# Substitutions in a minibinder against a Rathayibacter DUF3263 protein

The target is a DUF3263 domain-containing protein from an unclassified Rathayibacter. Its site is mostly helical, mixing aromatic side chains with polar and charged ones, many of them arginines.

Target sequence: MTAPKNERPPAPTPREMIELEASFPDRSKRLNVDGRLLTHSDVVRERWGLSETRYWERLFHALGYQMQACLDVNPEVTYRLLGVAARRKKSRADRSMAGLA

Starting binder, 83 residues: QKLTLSELEQLIENLEFRIDMLEFILDYVEKQIREVKAGGKSEENRALLRELEEEKKDFEARYKAFKAALAEAKAEFKAAQAQ

A model of the two together, with the target as the first chain:
Amino acid sequence: MTAPKNERPPAPTPREMIELEASFPDRSKRLNVDGRLLTHSDVVRERWGLSETRYWERLFHALGYQMQACLDVNPEVTYRLLGVAARRKKSRADRSMAGLA
Amino acid sequence: QKLTLSELEQLIENLEFRIDMLEFILDYVEKQIREVKAGGKSEENRALLRELEEEKKDFEARYKAFKAALAEAKAEFKAAQAQ
């Protein structure tokens, strides 16, 4: 019996993450892999052993600190994902004005 | 040792970006917790729920820390402007 050294989850690179996001224009999409319909979460877990939330953490880190690498892969996807952050910021500002006196 | 005004502006923008990302992640994880709870009591769901609750705690702690760091950075920026 070989002790599992585990852990070979290779960290996703910015290229890999942006390419995956290109395959999932939204999270309702499913990817056909060998006759199985996999969610985005399923693919992320199979490829990198990550939960969806840990994947988002890495993706947003790449968008914030390695943005040019993301743009080099796919600028349309990269700007779409940056728009997620911008929409979040705008929504917070709207709630602050509504909830503040 | 002290950051310049320009460095403080960059730090503040960075912290704000990270806080926005953490709010997105926390909203997502809370949604997933509700869906898993609604999906029944399988062992798979119980394991997933434990994982999500642990992640939520971690991200909440990070969120709180970054909010405090942002408040400190903004105070330092204001003090530097007064000089």

All structures and effects of substitutions here are computed predictions, not measurements. Each variant is built on the best design so far and compared with it, and only improvements carry forward. Residues are the binder's unless marked as the target's.

## N14D, I25L, K67S

Q: Are N14D, I25L and K67S deleterious to binding?

A: No, they are predicted to be advantageous, and carry forward. In helix 1, position 14 still rests against target Y65, while L25 keeps target W56 and E57 but leaves target T53. Position 67, in helix 2, makes no lasting contact. Leucine's shape may fit better, but its contribution is not isolated.

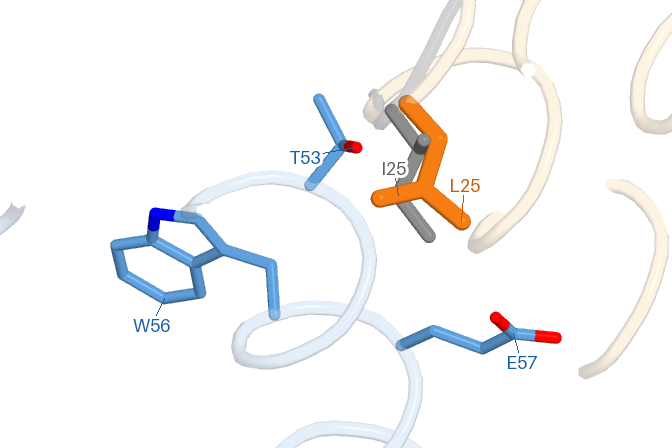
I25L beside target T53, W56 and E57, with the old side chain gray, the new orange and the target's residues blue. Dashes in these pictures mark polar contacts in a single prediction; the text goes by what most predictions agree on, which may be fewer bonds.

## F24A, Y28L, E60Q, Q81A

Q: Is binding gained or reduced with F24A, Y28L, E60Q and Q81A?

A: Reduced, in the prediction. Position 24 loses target W56, which L28 picks up; the other positions lie outside the interface. Removing the ring at 24 plausibly leaves hydrophobic surface poorly covered.

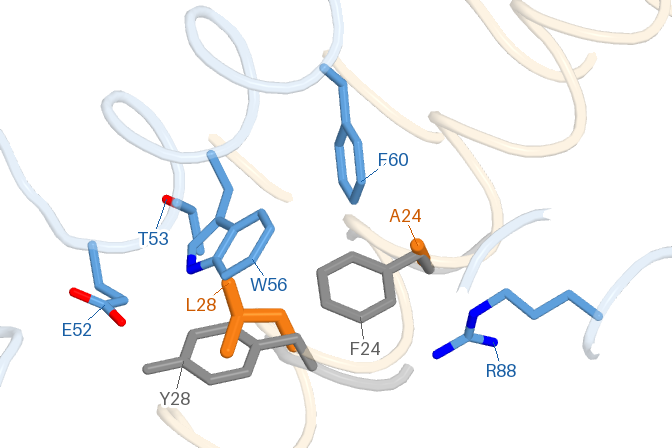
Y28L and F24A with target E52, T53, W56, F60 and R88.

## K74Q

Q: Does K74Q impair binding?

A: No, predicted binding is left intact. Neither side chain at this helix 2 position steadily engages the target.

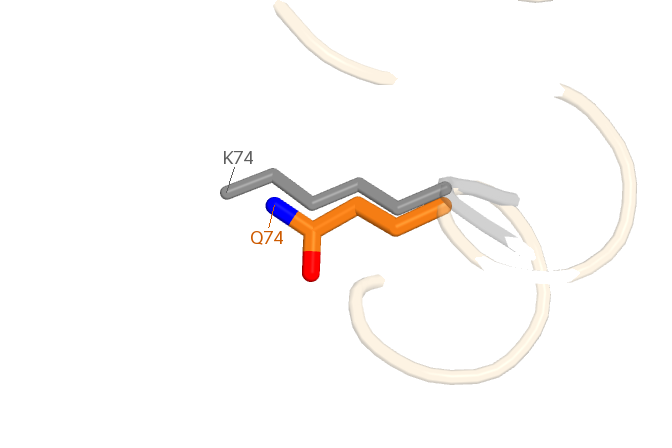
K74Q in close-up.

## Y28F, V29I, L48V, D58Y

Q: Can we order Y28F, V29I, L48V and D58Y without worrying about binding?

A: No, binding is expected to drop sharply. The variant cannot be placed reliably, so its contacts are unknown. Removing D58's salt bridge to target R54 is one possible cause.

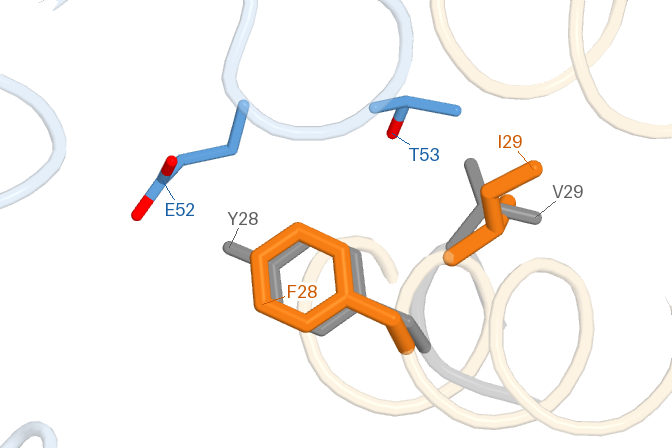
Y28F and V29I with target E52 and T53.

## F17Y, Y28L, E44L, R62K

Q: Are F17Y, Y28L, E44L and R62K deleterious?

A: No, they are modelled as advantageous, and all are kept. Y17 adds hydrogen bonds to the backbone of target F60 and G64, so its hydroxyl may anchor the ring. L28 adds target W56, K62 preserves the salt bridge to target E57, and L44 stays clear. Elsewhere, E16 pairs with target R92. No substitution earns the credit alone.

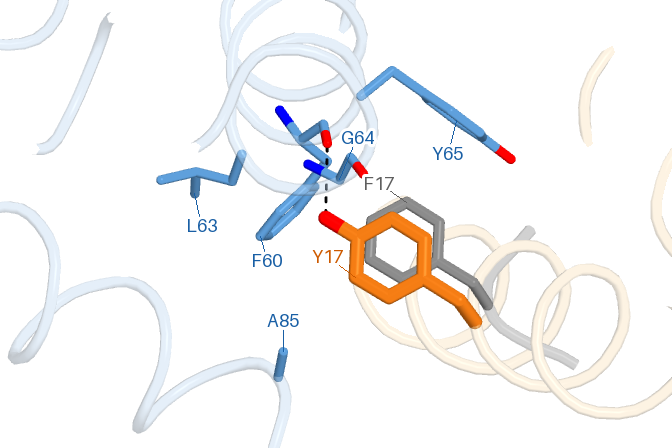
F17Y with target F60, L63, G64 and Y65.

## L28A, L48M, E55S

Q: Is binding gained or reduced with L28A, L48M and E55S?

A: Predicted binding is greatly reduced. A28 gives up packing against target E52 and W56. S55 trades hydrogen bonds to target S51 and T53 for one to target R54. Both seem too short, while position 48 had little contact to lose.

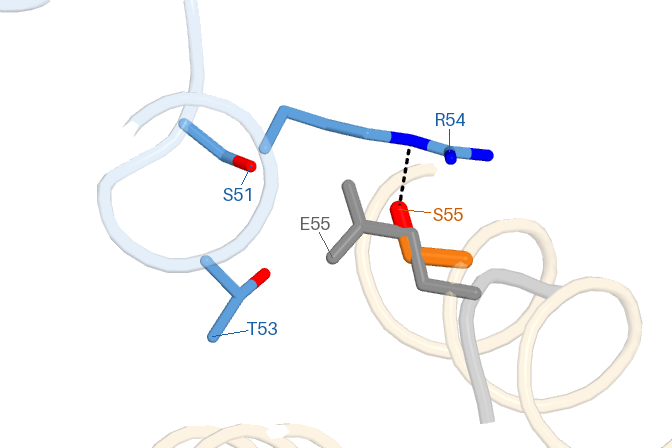
E55S with target S51, T53 and R54.

## E16Q, F24M, V29H

Q: Do E16Q, F24M and V29H impair binding?

A: Yes, computed binding is badly impaired. Q16 loses the salt bridge to target R92, and M24 leaves target W56 and V84. H29 gains a hydrogen bond to target T53 while E55 loses its own, perhaps a poor exchange.

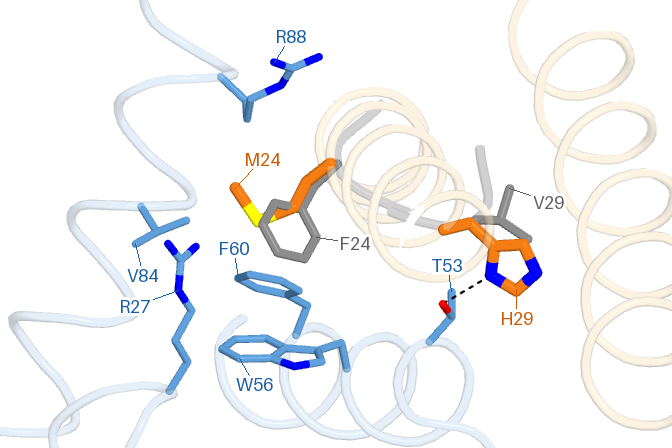
F24M and V29H with target T53, W56, F60, V84 and R88.

## L28I, L48Y, E51D, E55F

Q: Can we safely order L28I, L48Y, E51D and E55F?

A: No, predicted binding falls steeply, and no trustworthy complex emerges. Phenylalanine cannot supply E55's hydrogen bonds, and shortening E51 might strain its salt bridge to target R45.

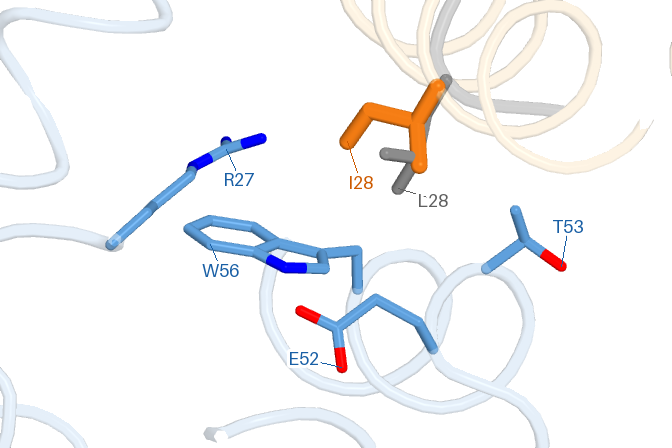
L28I overlaid on the earlier design's pose, with target E52, T53 and W56.

## F24A, V29A, E55G, F77Y

Q: Are F24A, V29A, E55G and F77Y deleterious?

A: Yes, strongly so in the prediction. A24 loses target W56 and F60, A29 leaves target T53, and G55 lacks glutamate's hydrogen bonds; position 77 remains uninvolved. The binder shifts, probably because several supports disappear together.

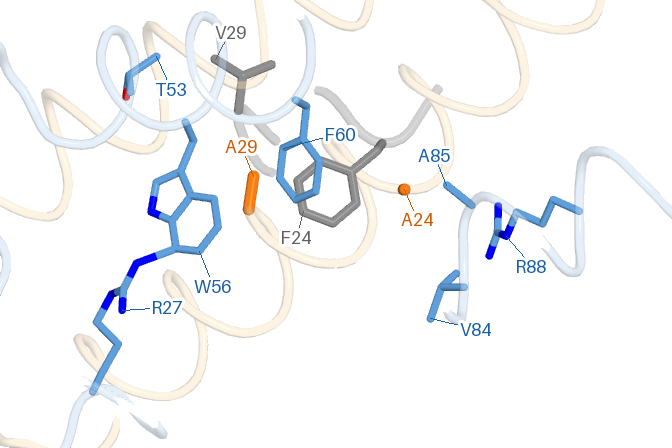
F24A and V29A with target T53, W56, F60 and V84.

## E16N

Q: Is binding gained or reduced with E16N?

A: Neither; predicted binding is about unchanged. N16 still lies against target R92 and replaces that salt bridge with hydrogen bonds to target R95, which may compensate.

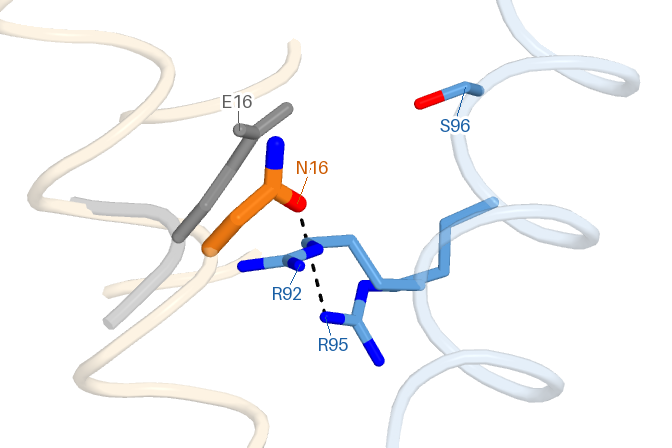
E16N with target R92, R95 and S96.

## V29A, V36Y, L44K, E54D

Q: Do V29A, V36Y, L44K and E54D impair binding?

A: No, modelled binding stays intact. A29 now only grazes target T53, Y36 brushes target S41, and the others stay clear. Valine's packing at 29 appears dispensable.

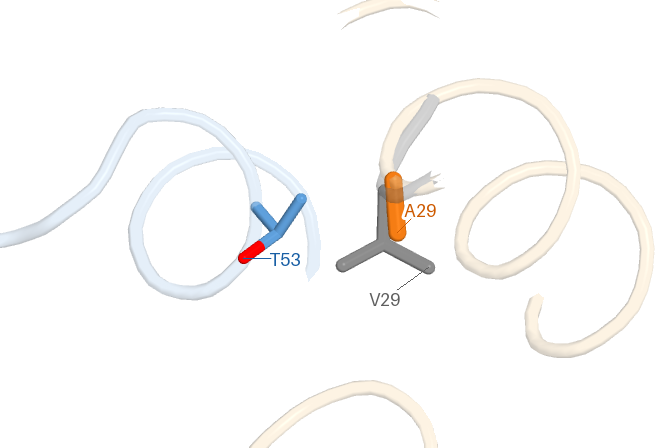
V29A with target T53.

## L48R

Q: Can we order L48R without losing binding?

A: Yes, binding is expected to hold steady. Leucine only skims target R45, and arginine puts a like charge nearby, perhaps tolerated because this position is peripheral.

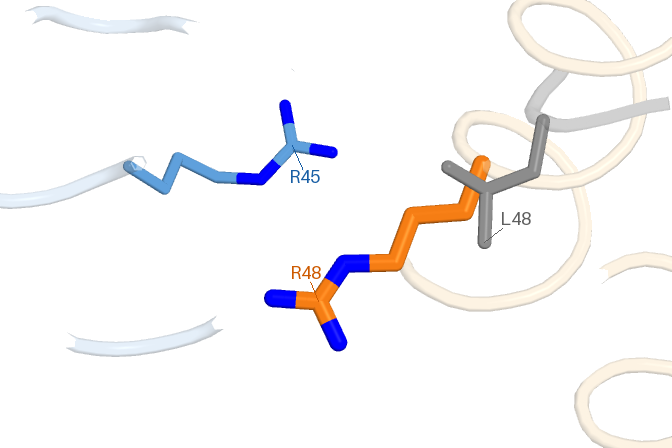
L48R with target R45.

## Y17F, F24N, D27I, L28Q

Q: Are Y17F, F24N, D27I and L28Q deleterious?

A: Yes, predicted binding suffers severely, with no dependable placement. They remove Y17's hydroxyl and the charge facing target R88, and turn both hydrophobic residues at 24 and 28 polar beside target W56. Any of these could contribute.

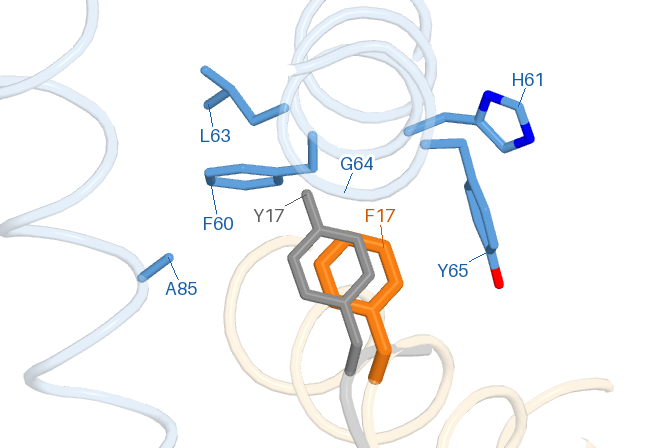
Y17F with target F60, L63, G64 and Y65.

## F24L

Q: Is binding gained or reduced with F24L?

A: Neither, by the prediction. L24 keeps target F60 and exchanges target W56 and V84 for target R88, so a ring seems unnecessary. M24 has the same partners, so these contacts alone do not explain that earlier variant's decline.

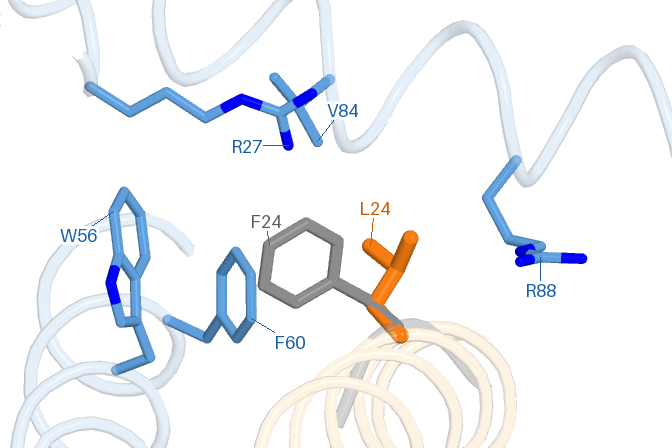
F24L with target W56, F60, V84 and R88.

## E16I, L25V, L48G, E51Q

Q: Do E16I, L25V, L48G and E51Q impair binding?

A: Yes, computed binding is heavily impaired. Positions 16 and 51 lose salt bridges to target R92 and R45, the smaller V25 retains only target W56, and the binder shifts. G48 may also loosen helix 2.

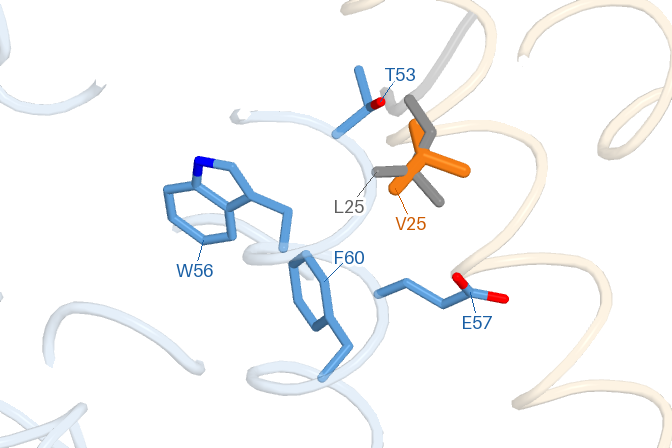
L25V with target T53, W56, E57 and F60.

## D27E

Q: Can we order D27E without worrying about binding?

A: Yes, binding is predicted to improve, and E27 is kept. Both acids form a salt bridge with target R88, so the contacts do not explain the gain. Glutamate's extra methylene may allow better geometry.

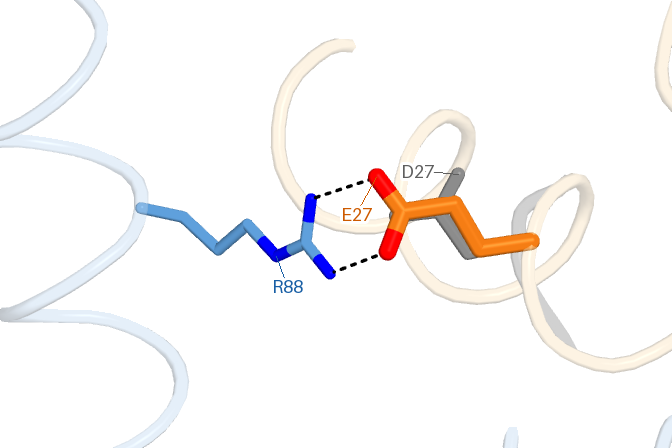
D27E with target R88.

## L48K

Q: Is L48K deleterious?

A: No, it is predicted to be neutral. The faint contact with target R45 disappears, again suggesting that position 48 contributes little.

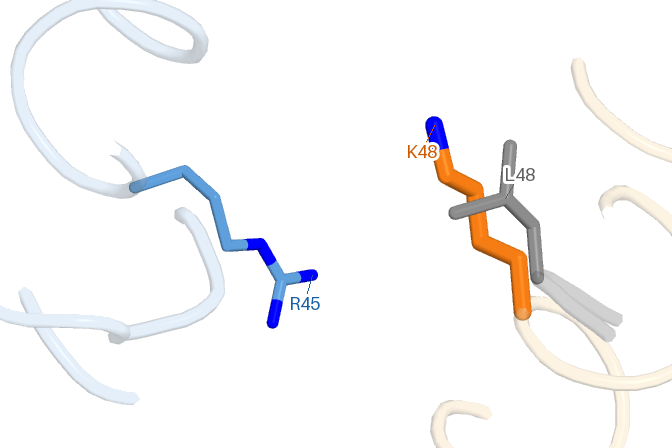
L48K with target R45.

## Q32L, E55A, K56L

Q: Is binding gained or reduced with Q32L, E55A and K56L?

A: Predicted binding is much reduced, and the binder's placement is uncertain. Q32 and K56 had little or no contact, making the loss of E55's hydrogen bonds the likeliest cause.

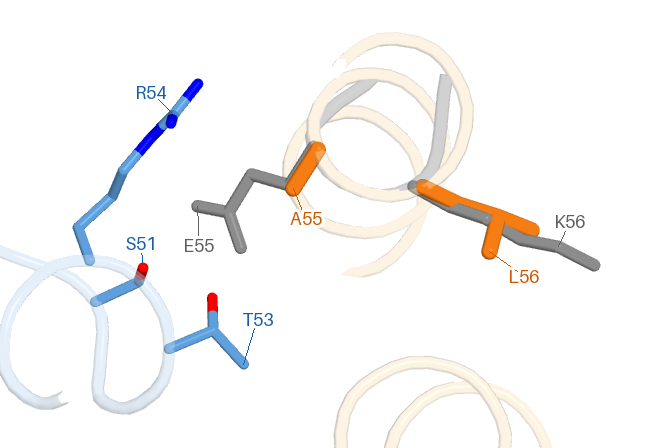
E55A and K56L overlaid on the earlier design's pose, with target S51, T53 and R54.

## What the target wants

The overall best design carries N14D, F17Y, I25L, D27E, Y28L, E44L, R62K and K67S. It is predicted to bind far better than the start, with a confidently modelled interface.

Final sequence: QKLTLSELEQLIEDLEYRIDMLEFLLELVEKQIREVKAGGKSELNRALLRELEEEKKDFEAKYKAFSAALAEAKAEFKAAQAQ

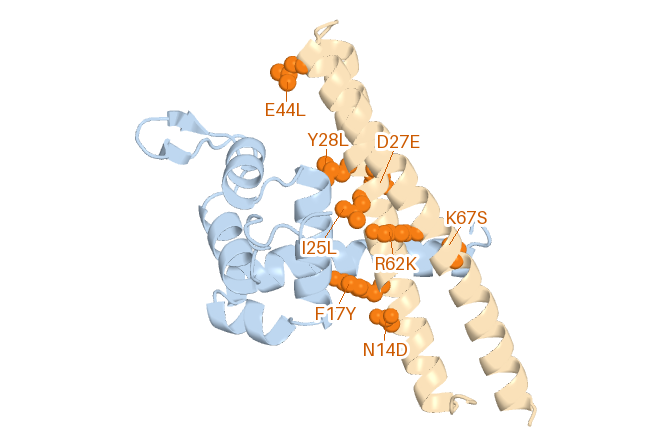
The final complex, target pale blue and binder pale orange, with side chains that differ from the start as orange spheres.

On helix 1, the predictions favor a hydrophobic stripe of M21, F24, L25 and L28 across target W56 and F60, with leucine also acceptable at 24. Tyrosine at 17 adds hydrogen bonds to the target backbone. Acids face target R88, R92 and R95, and glutamate at 27 is the only gain traced to a single substitution.

On helix 2, they favor E55 hydrogen bonding to target S51 and T53, flanked by E51, D58 and K62 pairing with target R45, R54 and E57 respectively. Every variant replacing E55 fares far worse, though none changes it alone.

Positions 48 and 74 tolerate the single substitutions tried, and 16 accepts asparagine. The combined variants suggest avoiding alanine or polar residues at 24 and 28, and the removal of acids at 51, 55 and 58.